User: The target is the flagellar biosynthesis protein FliS from Leptospirillum.

Target sequence: MSQGMPIHAYQSAVEHTITPAELLIRLYEGAIRSVQILGEGIREKHIPKRSDAVMRATAILGELAVALEGQDHLDWAPRLLALYMFLIEEITVANLKDEPERLVPVQKILADLLETWKQASIQASKPVSPPPLSPEPAAPVRPVGQRLSMKG

Starting minibinder sequence: MAETIHQIVKSAQKIPPAVIQFLVMGSSKEEIREIADEFERLVKENGISLDDPDVKSVLEALRKLAQ

This is the structural model for those sequences.
Amino acid sequence: MSQGMPIHAYQSAVEHTITPAELLIRLYEGAIRSVQILGEGIREKHIPKRSDAVMRATAILGELAVALEGQDHLDWAPRLLALYMFLIEEITVANLKDEPERLVPVQKILADLLETWKQASIQASKPVSPPPLSPEPAAPVRPVGQRLSMKG
Amino acid sequence: MAETIHQIVKSAQKIPPAVIQFLVMGSSKEEIREIADEFERLVKENGISLDDPDVKSVLEALRKLAQ
């Protein structure tokens, strides 16, 4: 006999509510898309496109930065705030100087952060609004496991 | 990660130490040492001086975290 028949209806209703982790992932995806569009707009010399894209990208990162205010009791929060401010600066400078190549590391950092949040969300061990870790800690660099190659 | 940091330094933009600390926060000390070694290698391969203040700042931050 199945134990969970009435639970399915309840869990379906709960799944329609956006969790803080899902909201965070959506914000990161929006920022990544806006940065991509900014790079395109800079290369195309398309003023309205790049103006809209830089405004959206910096607004999203600003929202993320505001969400960290008052979280100084978390050791990582000031560092993540510094990262968001750094990304906003790089995006702004890339647009001001017509240097879309500055956006390449911005895209990479945002993509790595997004992957980190997705991995934390899948594990779902802590229902905290701030994500656990920003870097990609679960994907060790090949040389880190050099214990196997020490004999070579 | 080391490639990303190298790309930022190549554009002559300063990377705050707090940003470095965040980027490697989930890494073990051994992993941070590998990131530092790879970053140094990339810097040399691309003809950037190890005496460059931005390079020194990054390496110092990474090496200290790896200790």
């Amino acid at each position: 006999m199945s134990q969970g028949m009435p639970i399915h209806a309840y869990q379906s209703a709960v799944e329609h509510t956006i969790t803080p982790a899902e909201l965070l992932i959506r914000l990161y995806e929006g920022a990544i898309r806006s940065v991509q569009i900014l790079g395109e707009g800079i290369r195309e010399k398309h003023i309205p496109k790049r103006s809209d894209a830089v405004m959206r990208a910096t607004a999203i990162l600003g929202e993320l930065a505001v969400a960290l205010e008052g979280q100084d009791h978390l050791d990582w929060a000031p560092r993540l705030l510094a990262l968001y401010m750094f990304l906003i600066e790089e995006i702004t400078v890339a647009n001001l100087k017509d240097e879309p190549e500055r956006l390449v590391p911005v895209q990479k950092i945002l993509a790595d952060l997004l992957e980190t949040w997705k991995q934390a969300s899948i594990q779902a061990s802590k229902p905290v609004s701030p994500p656990p870790l920003s870097p990609e800690p679960a994907a060790p660099v090949r040389p880190v496991g050099q214990r196997l190659s020490m004999k070579g | 990660m080391a490639e990303t940091i190298h790309q930022i330094v190549k554009s002559a933009q300063k990377i705050p130490p707090a940003v470095i600390q965040f980027l490697v926060m989930g890494s073990s000390k051994e992993e941070i040492r590998e990131i530092a070694d790879e970053f140094e290698r990339l810097v040399k391969e691309n003809g950037i001086s190890l005496d460059d203040p931005d390079v020194k700042s990054v390496l110092e931050a990474l090496r200290k975290l790896a200790q």

Advisor: Every structure and outcome here is a computed prediction, and none has been checked by experiment.

User: What does p.Val24Ile do in the binder's second helix?

Advisor: The modelled interface deteriorates. Isoleucine adds a little bulk, but neither version can be placed reliably on FliS, so there are no contacts to explain the result. The starting design remains the reference, the best so far, on which each candidate is built.

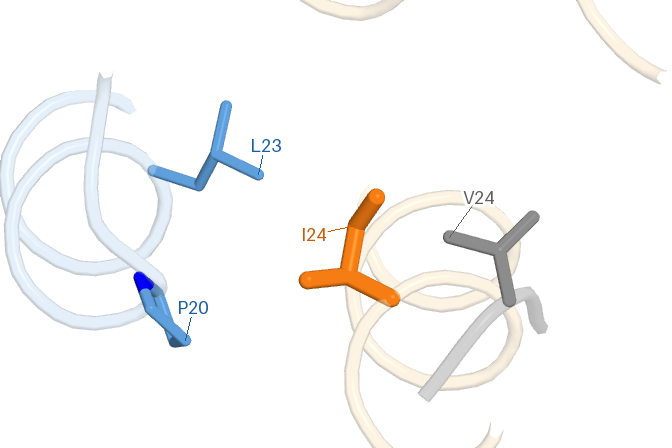
The p.Val24Ile site, with the old side chain in gray, the new one in orange, and target Pro20 and Leu23 in blue. Only one of the repeated predictions is pictured each time, with dashes for its possible hydrogen bonds; the text counts only contacts that most of the models share.

User: And p.Glu31Ala, in the third helix?

Advisor: Again the modelled interface deteriorates, and the reference stays. The binder loses a negative charge, but its placement is uncertain before and after, leaving the cause open.

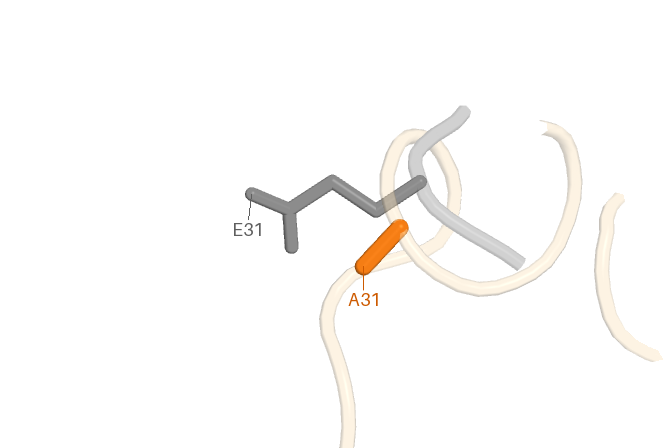
The p.Glu31Ala site, with no target residue near enough to draw.

User: How does p.Gln21Glu fare in the second helix?

Advisor: It improves the modelled interface and becomes the reference. The binder now takes a defined position, with its Glu21 resting against target Arg79 and forming a salt bridge. Glutamate is about the size of glutamine, so the attraction of opposite charges probably helps settle it there.

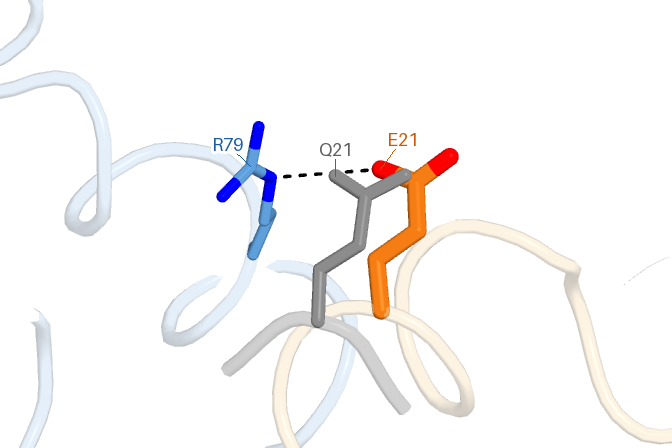
The substitution p.Gln21Glu beside target Arg79.

User: What about p.Glu21Lys at the same position?

Advisor: The modelled interface deteriorates sharply. Glutamate pairs with target Arg79, whereas the lysine candidate has no dependable placement. Repulsion between two positive side chains is a likely reason. The binder keeps Glu21.

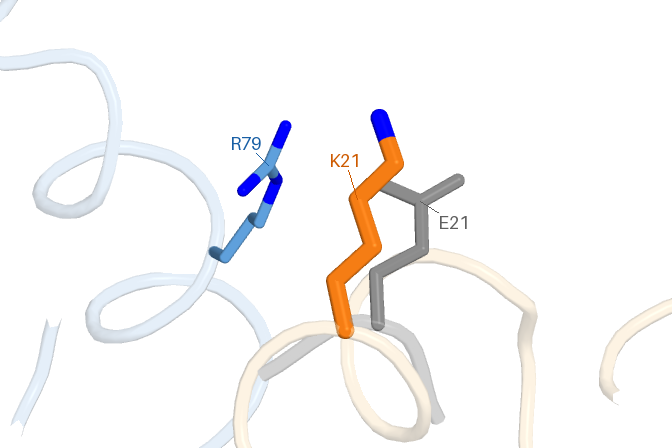
The substitution p.Glu21Lys, shown with target Arg79.

User: One candidate combines p.Gln13Phe and p.Met25Arg in loops with p.Phe22Leu in the second helix. What happens?

Advisor: Together they make the modelled interface deteriorate greatly, and none is kept. In the reference, binder Gln13 lies against target Phe86 and Glu90, binder Phe22 against target Arg79, Leu80, Leu83 and Leu113, and binder Met25 against target Trp76 and Arg79. The candidate no longer docks convincingly. Leucine may underfill the aromatic ring's space, and arginine may repel target Arg79, but no single substitution can be blamed.

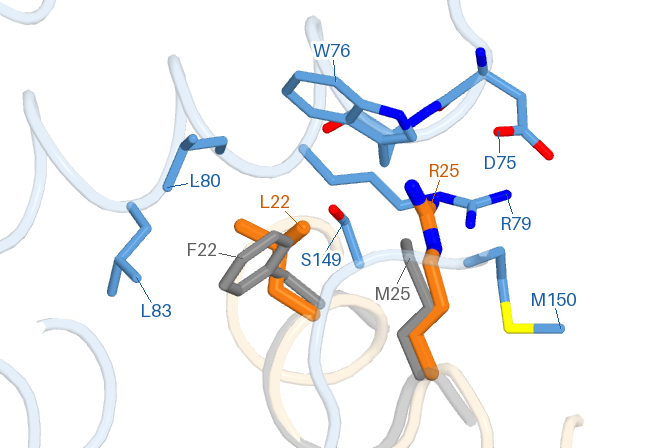
The p.Phe22Leu and p.Met25Arg sites, with target residues including Trp76, Arg79, Leu80 and Leu83.

User: What does p.Gln13Gly do alone?

Advisor: The modelled interface improves, making this the reference. Glycine gives up glutamine's packing against target Phe86 and Glu90 and makes no lasting contact itself. The binder also moves, and its Thr4 leaves target Pro105. These losses do not explain the gain, though glycine's backbone freedom may let the loop sit more comfortably.

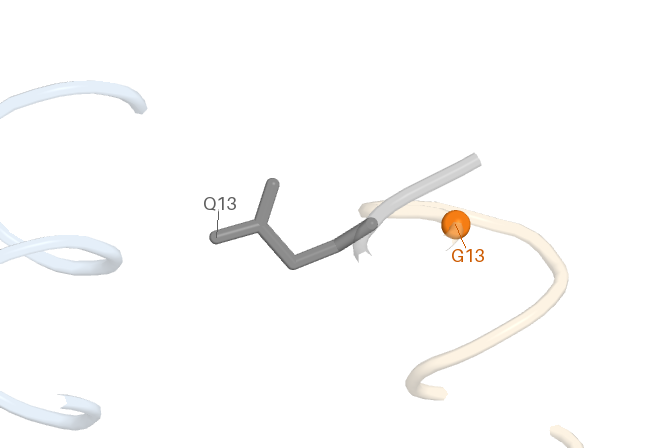
The p.Gln13Gly site, with no target residue within drawing distance.

User: And p.Ile8Phe, in the first helix?

Advisor: Here the modelled interface improves greatly. Isoleucine reaches target Phe86 and Pro105; phenylalanine keeps both and adds target Leu87, Glu90, Val106 and Ile109. The binder repositions, bringing its Ala12 against target Phe86. The larger ring appears to fill a mostly hydrophobic hollow between target helices. The reference now carries Phe8, Gly13 and Glu21.

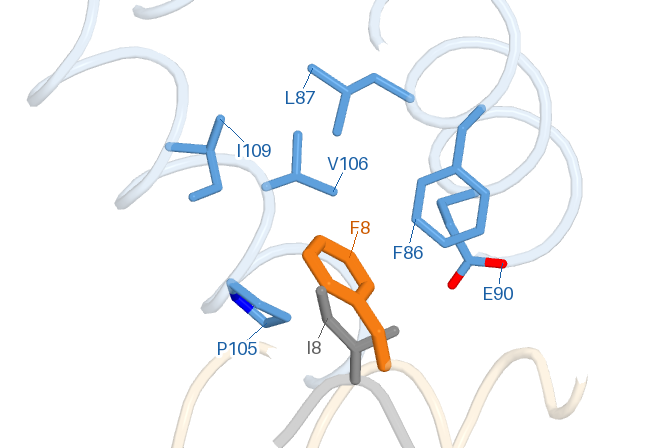
The substitution p.Ile8Phe among target Phe86, Leu87, Glu90, Pro105, Val106 and Ile109.

User: What about p.Thr4Trp, one helical turn earlier?

Advisor: A large deterioration of the modelled interface follows, so threonine stays. In the current reference, binder Thr4 sits against target Pro105 and Ile109, but with tryptophan no reliable arrangement emerges. The bulky indole probably cannot fit where threonine does.

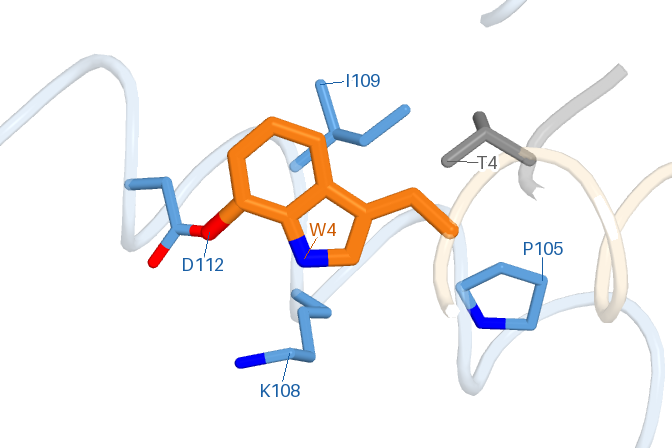
The p.Thr4Trp site with target Pro105, Lys108, Ile109 and Asp112.

User: How does p.Ala12Leu fare in that helix?

Advisor: The modelled interface deteriorates severely, leaving the reference unchanged. The methyl group of binder Ala12 meets target Phe86, while leucine leaves the binder's position unresolved. Both residues are hydrophobic, which suggests that the problem is a lack of room.

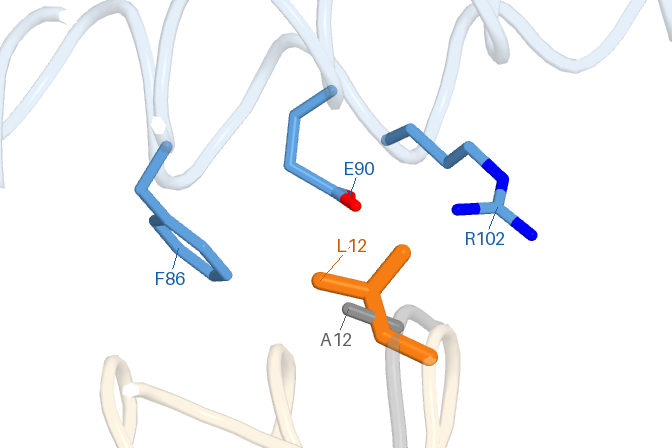
The substitution p.Ala12Leu with target Phe86, Glu90 and Arg102.

User: And its neighbour, with p.Ser11Asp?

Advisor: This candidate's modelled interface deteriorates markedly, and it is set aside. Binder Ser11 hydrogen-bonds to target Glu90 and has both packing and a backbone hydrogen bond with target Arg102. Aspartate retains the arginine contacts but loses the bond to the glutamate. It also brings a negative charge near that acidic side chain, which may matter more than the missing bond.

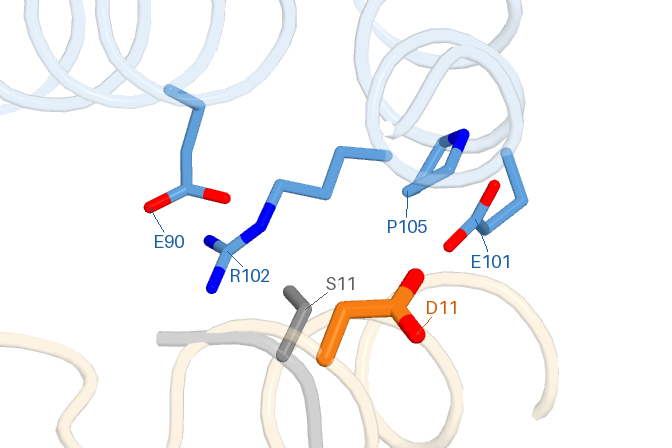
The p.Ser11Asp site with target Glu90, Glu101, Arg102 and Pro105.

User: What comes of p.Leu23Asn in the second helix?

Advisor: The modelled interface deteriorates by a wide margin. Binder Leu23 nestles against target Leu83 and Ile109, and the asparagine candidate cannot be positioned with any certainty. A polar amide probably suits this patch poorly, since those side chains offer no hydrogen-bond partners. Leucine is retained.

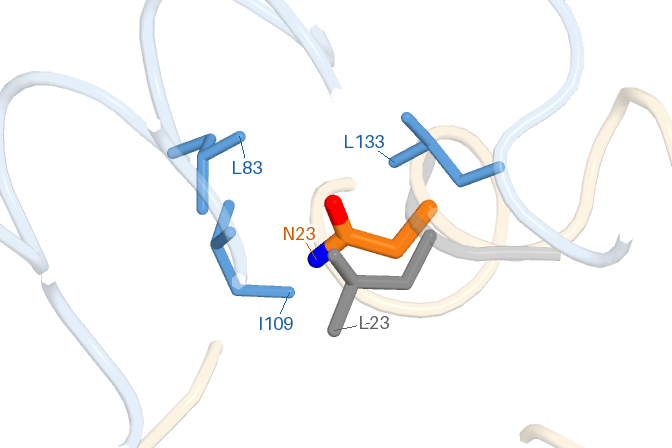
The substitution p.Leu23Asn with target Leu83, Ile109 and Leu133.

User: Back in the first helix, what does p.Thr4Asp do?

Advisor: It causes the modelled interface to deteriorate steeply, so binder Thr4 stays. Threonine's contact with target Pro105 and Ile109 gives way to an uncertain placement. Burying a charge against nonpolar residues is costly, and together with the tryptophan result, this suggests a site for something small and uncharged.

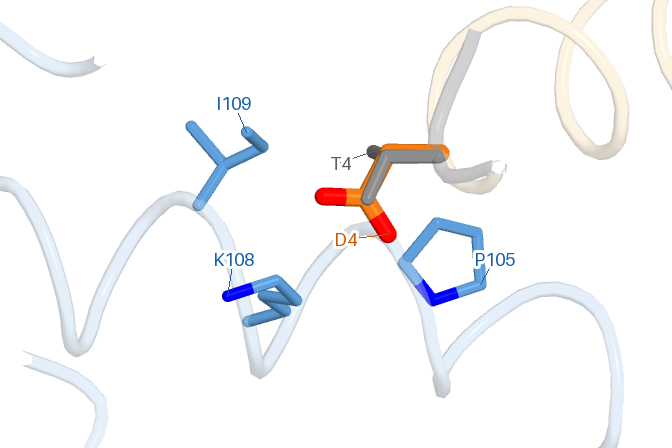
The p.Thr4Asp site with target Pro105, Lys108 and Ile109.

User: What if p.Glu21Gln restores the starting residue?

Advisor: The modelled interface is essentially unchanged, and the reference keeps Glu21. The binder shifts, with glutamine still lying against target Arg79 and a hydrogen bond replacing the salt bridge. The charge that helps the starting design seems dispensable here, perhaps because binder Phe8 now provides anchorage.

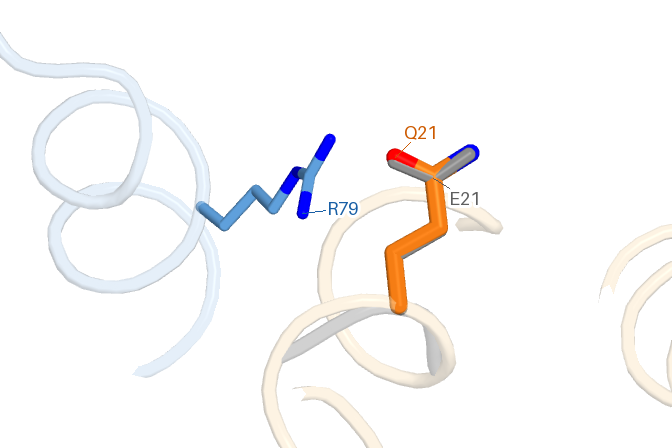
The substitution p.Glu21Gln beside target Arg79.

User: How does p.Phe8Ile fare together with the loop substitutions p.Ile15Val and p.Met25Ala?

Advisor: The modelled interface deteriorates heavily, and the reference stands. The binder moves, and its residue 8 keeps target Phe86, Pro105 and Ile109 but loses Leu87, Glu90 and Val106. Binder Val15 only grazes target Phe86, where isoleucine packs. Binder Ala25 just brushes target Arg79, whereas methionine covers both that residue and Trp76. Losing the ring probably contributes, given the earlier result at position 8 alone, but each substitution's share is unknown.

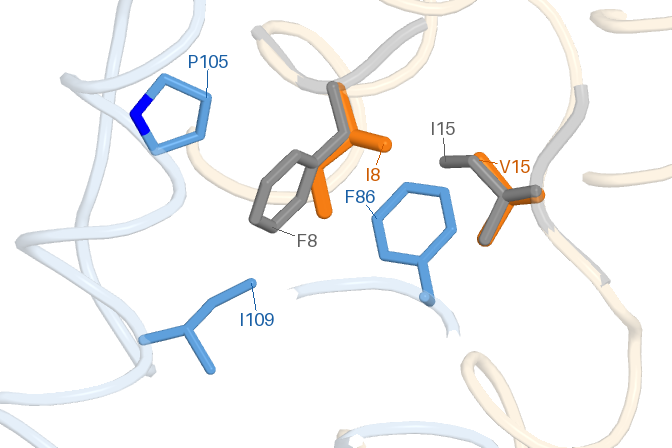
The p.Phe8Ile and p.Ile15Val sites with target Phe86, Pro105 and Ile109.

User: And p.Ser11Asn in the first helix, combined with p.Ile15Val in the loop and p.Lys29Pro in the third helix?

Advisor: With these the modelled interface improves, and all three enter the reference. The binder shifts, and its Asn11 keeps serine's packing and backbone hydrogen bond with target Arg102 but lacks the bond to target Glu90. Binder residue 15 loosens to a faint contact with target Phe86, and residue 29 has no steady target partner in either form. The contacts do not account for the gain, and no substitution can take sole credit. Still, neutral asparagine is tolerated in this combination, which supports charge as aspartate's problem at position 11.

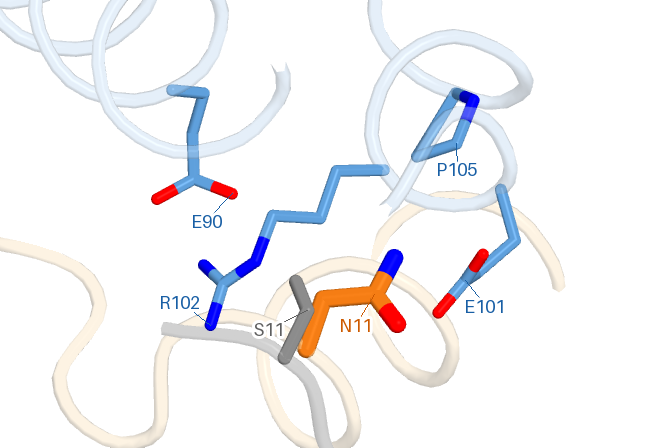
The p.Ser11Asn site with target Glu90, Glu101, Arg102 and Pro105.

User: What does p.Met1Ile do at the binder's amino terminus?

Advisor: The modelled interface deteriorates, so methionine stays. It skims target Ile109 and Met150, while isoleucine, in a repositioned binder, skims target Ser134 instead. Such marginal contacts offer no clear explanation.

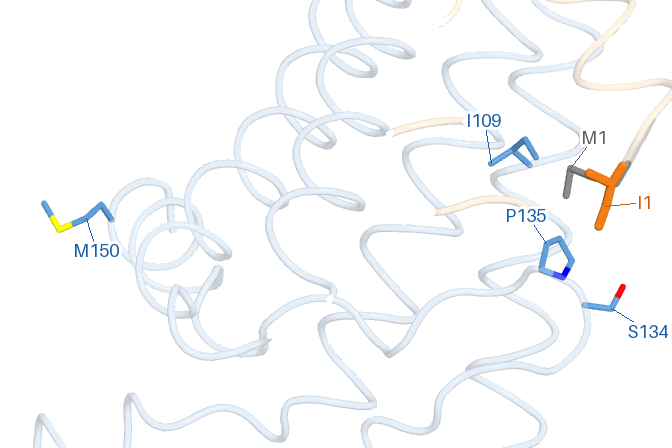
The substitution p.Met1Ile with target Ile109, Ser134, Pro135 and Met150.

User: How does p.Ala12Leu behave on this reference?

Advisor: Once more the modelled interface deteriorates drastically, and alanine is kept. Binder Ala12 still rests on target Phe86, and leucine again leaves no trustworthy docking. Seeing this in two backgrounds strengthens the inference that space here is tight.

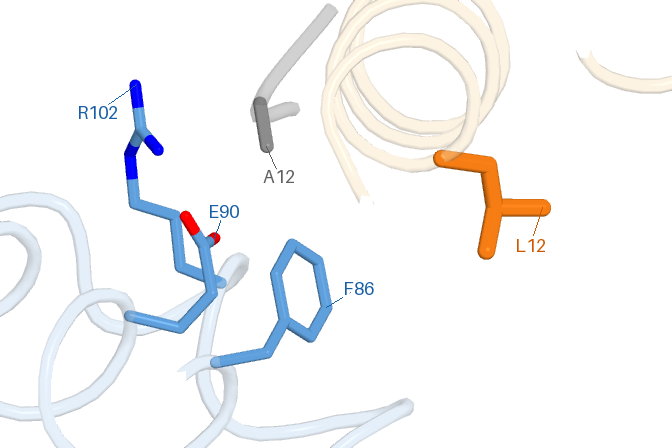
The p.Ala12Leu site with target Phe86, Glu90 and Arg102.

User: What about p.Ala18Gln in the second helix?

Advisor: The modelled interface holds about level, and the substitution is not carried forward. Alanine lightly touches target Arg79 and Ala82; glutamine leans more fully on the arginine as the binder shifts. There seems to be room for a longer side chain, but little benefit.

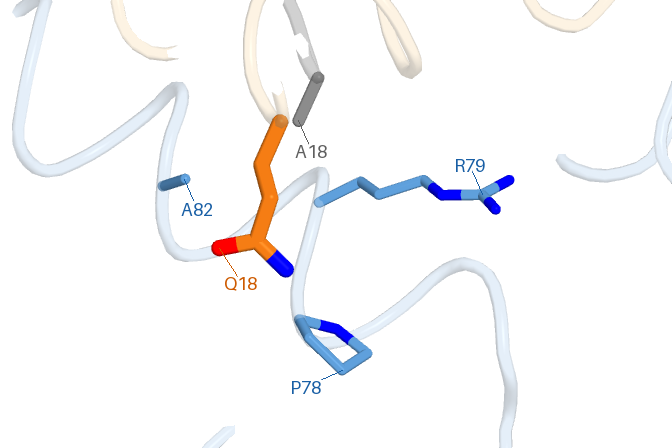
The substitution p.Ala18Gln with target Pro78, Arg79 and Ala82.

User: And p.Gln7Arg in the first helix?

Advisor: It leaves the modelled interface much the same, so the reference keeps glutamine. That residue contacts target Pro105, and arginine also reaches target Val104, with a shift of the binder. The added packing may be offset by the cost of restraining a long, flexible side chain.

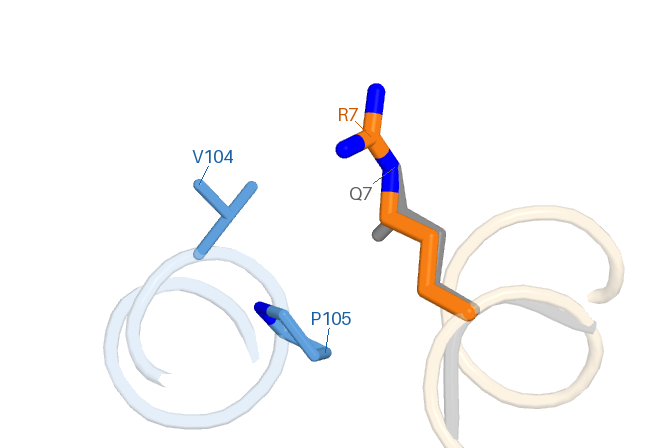
The p.Gln7Arg site with target Val104 and Pro105.

User: Which candidate ranks highest overall?

Advisor: The one carrying p.Ile8Phe, p.Ser11Asn, p.Gln13Gly, p.Ile15Val, p.Gln21Glu and p.Lys29Pro. Its modelled interface improves greatly on that of the start and is predicted with confidence.

Its sequence: MAETIHQFVKNAGKVPPAVIEFLVMGSSPEEIREIADEFERLVKENGISLDDPDVKSVLEALRKLAQ

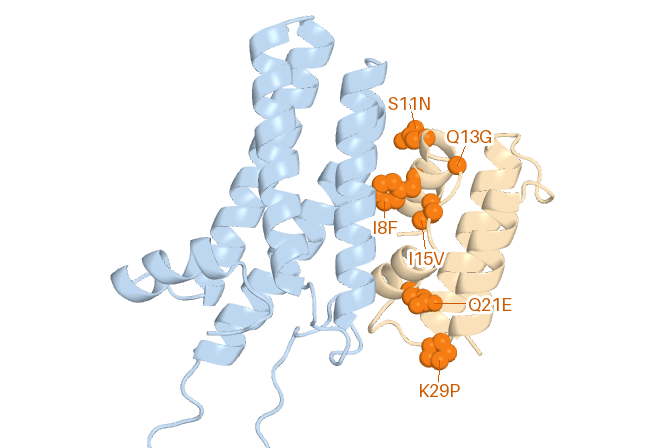
The whole final complex, with the target in pale blue, the binder in pale orange and side chains that differ from the start as orange spheres.

User: What does this target want from a binder?

Advisor: The predictions favor close hydrophobic packing across the FliS helices. An aromatic ring at binder position 8 fits among target Phe86, Leu87, Pro105, Val106 and Ile109. Binder Phe22 and Leu23 extend the coverage over target Leu80, Leu83, Ile109 and Leu113, and binder Met25 meets target Trp76, though positions 22 and 25 are never varied alone. Binder Pro16 and Val19, not varied at all, also rest on target Phe86.

Around this core, they favor a small, uncharged residue at binder position 4, alanine at 12, glycine at 13, and glutamate at 21 facing target Arg79, with glutamine comparable once binder Phe8 and Gly13 are present. Binder Asn11, Val15 and Pro29 are supported only as a group, and longer side chains at 7 and 18 bring no clear gain. The predictions weigh against bulk at binder positions 4 and 12, negative charge at 4 and 11, positive charge at 21, and a polar side chain at 23.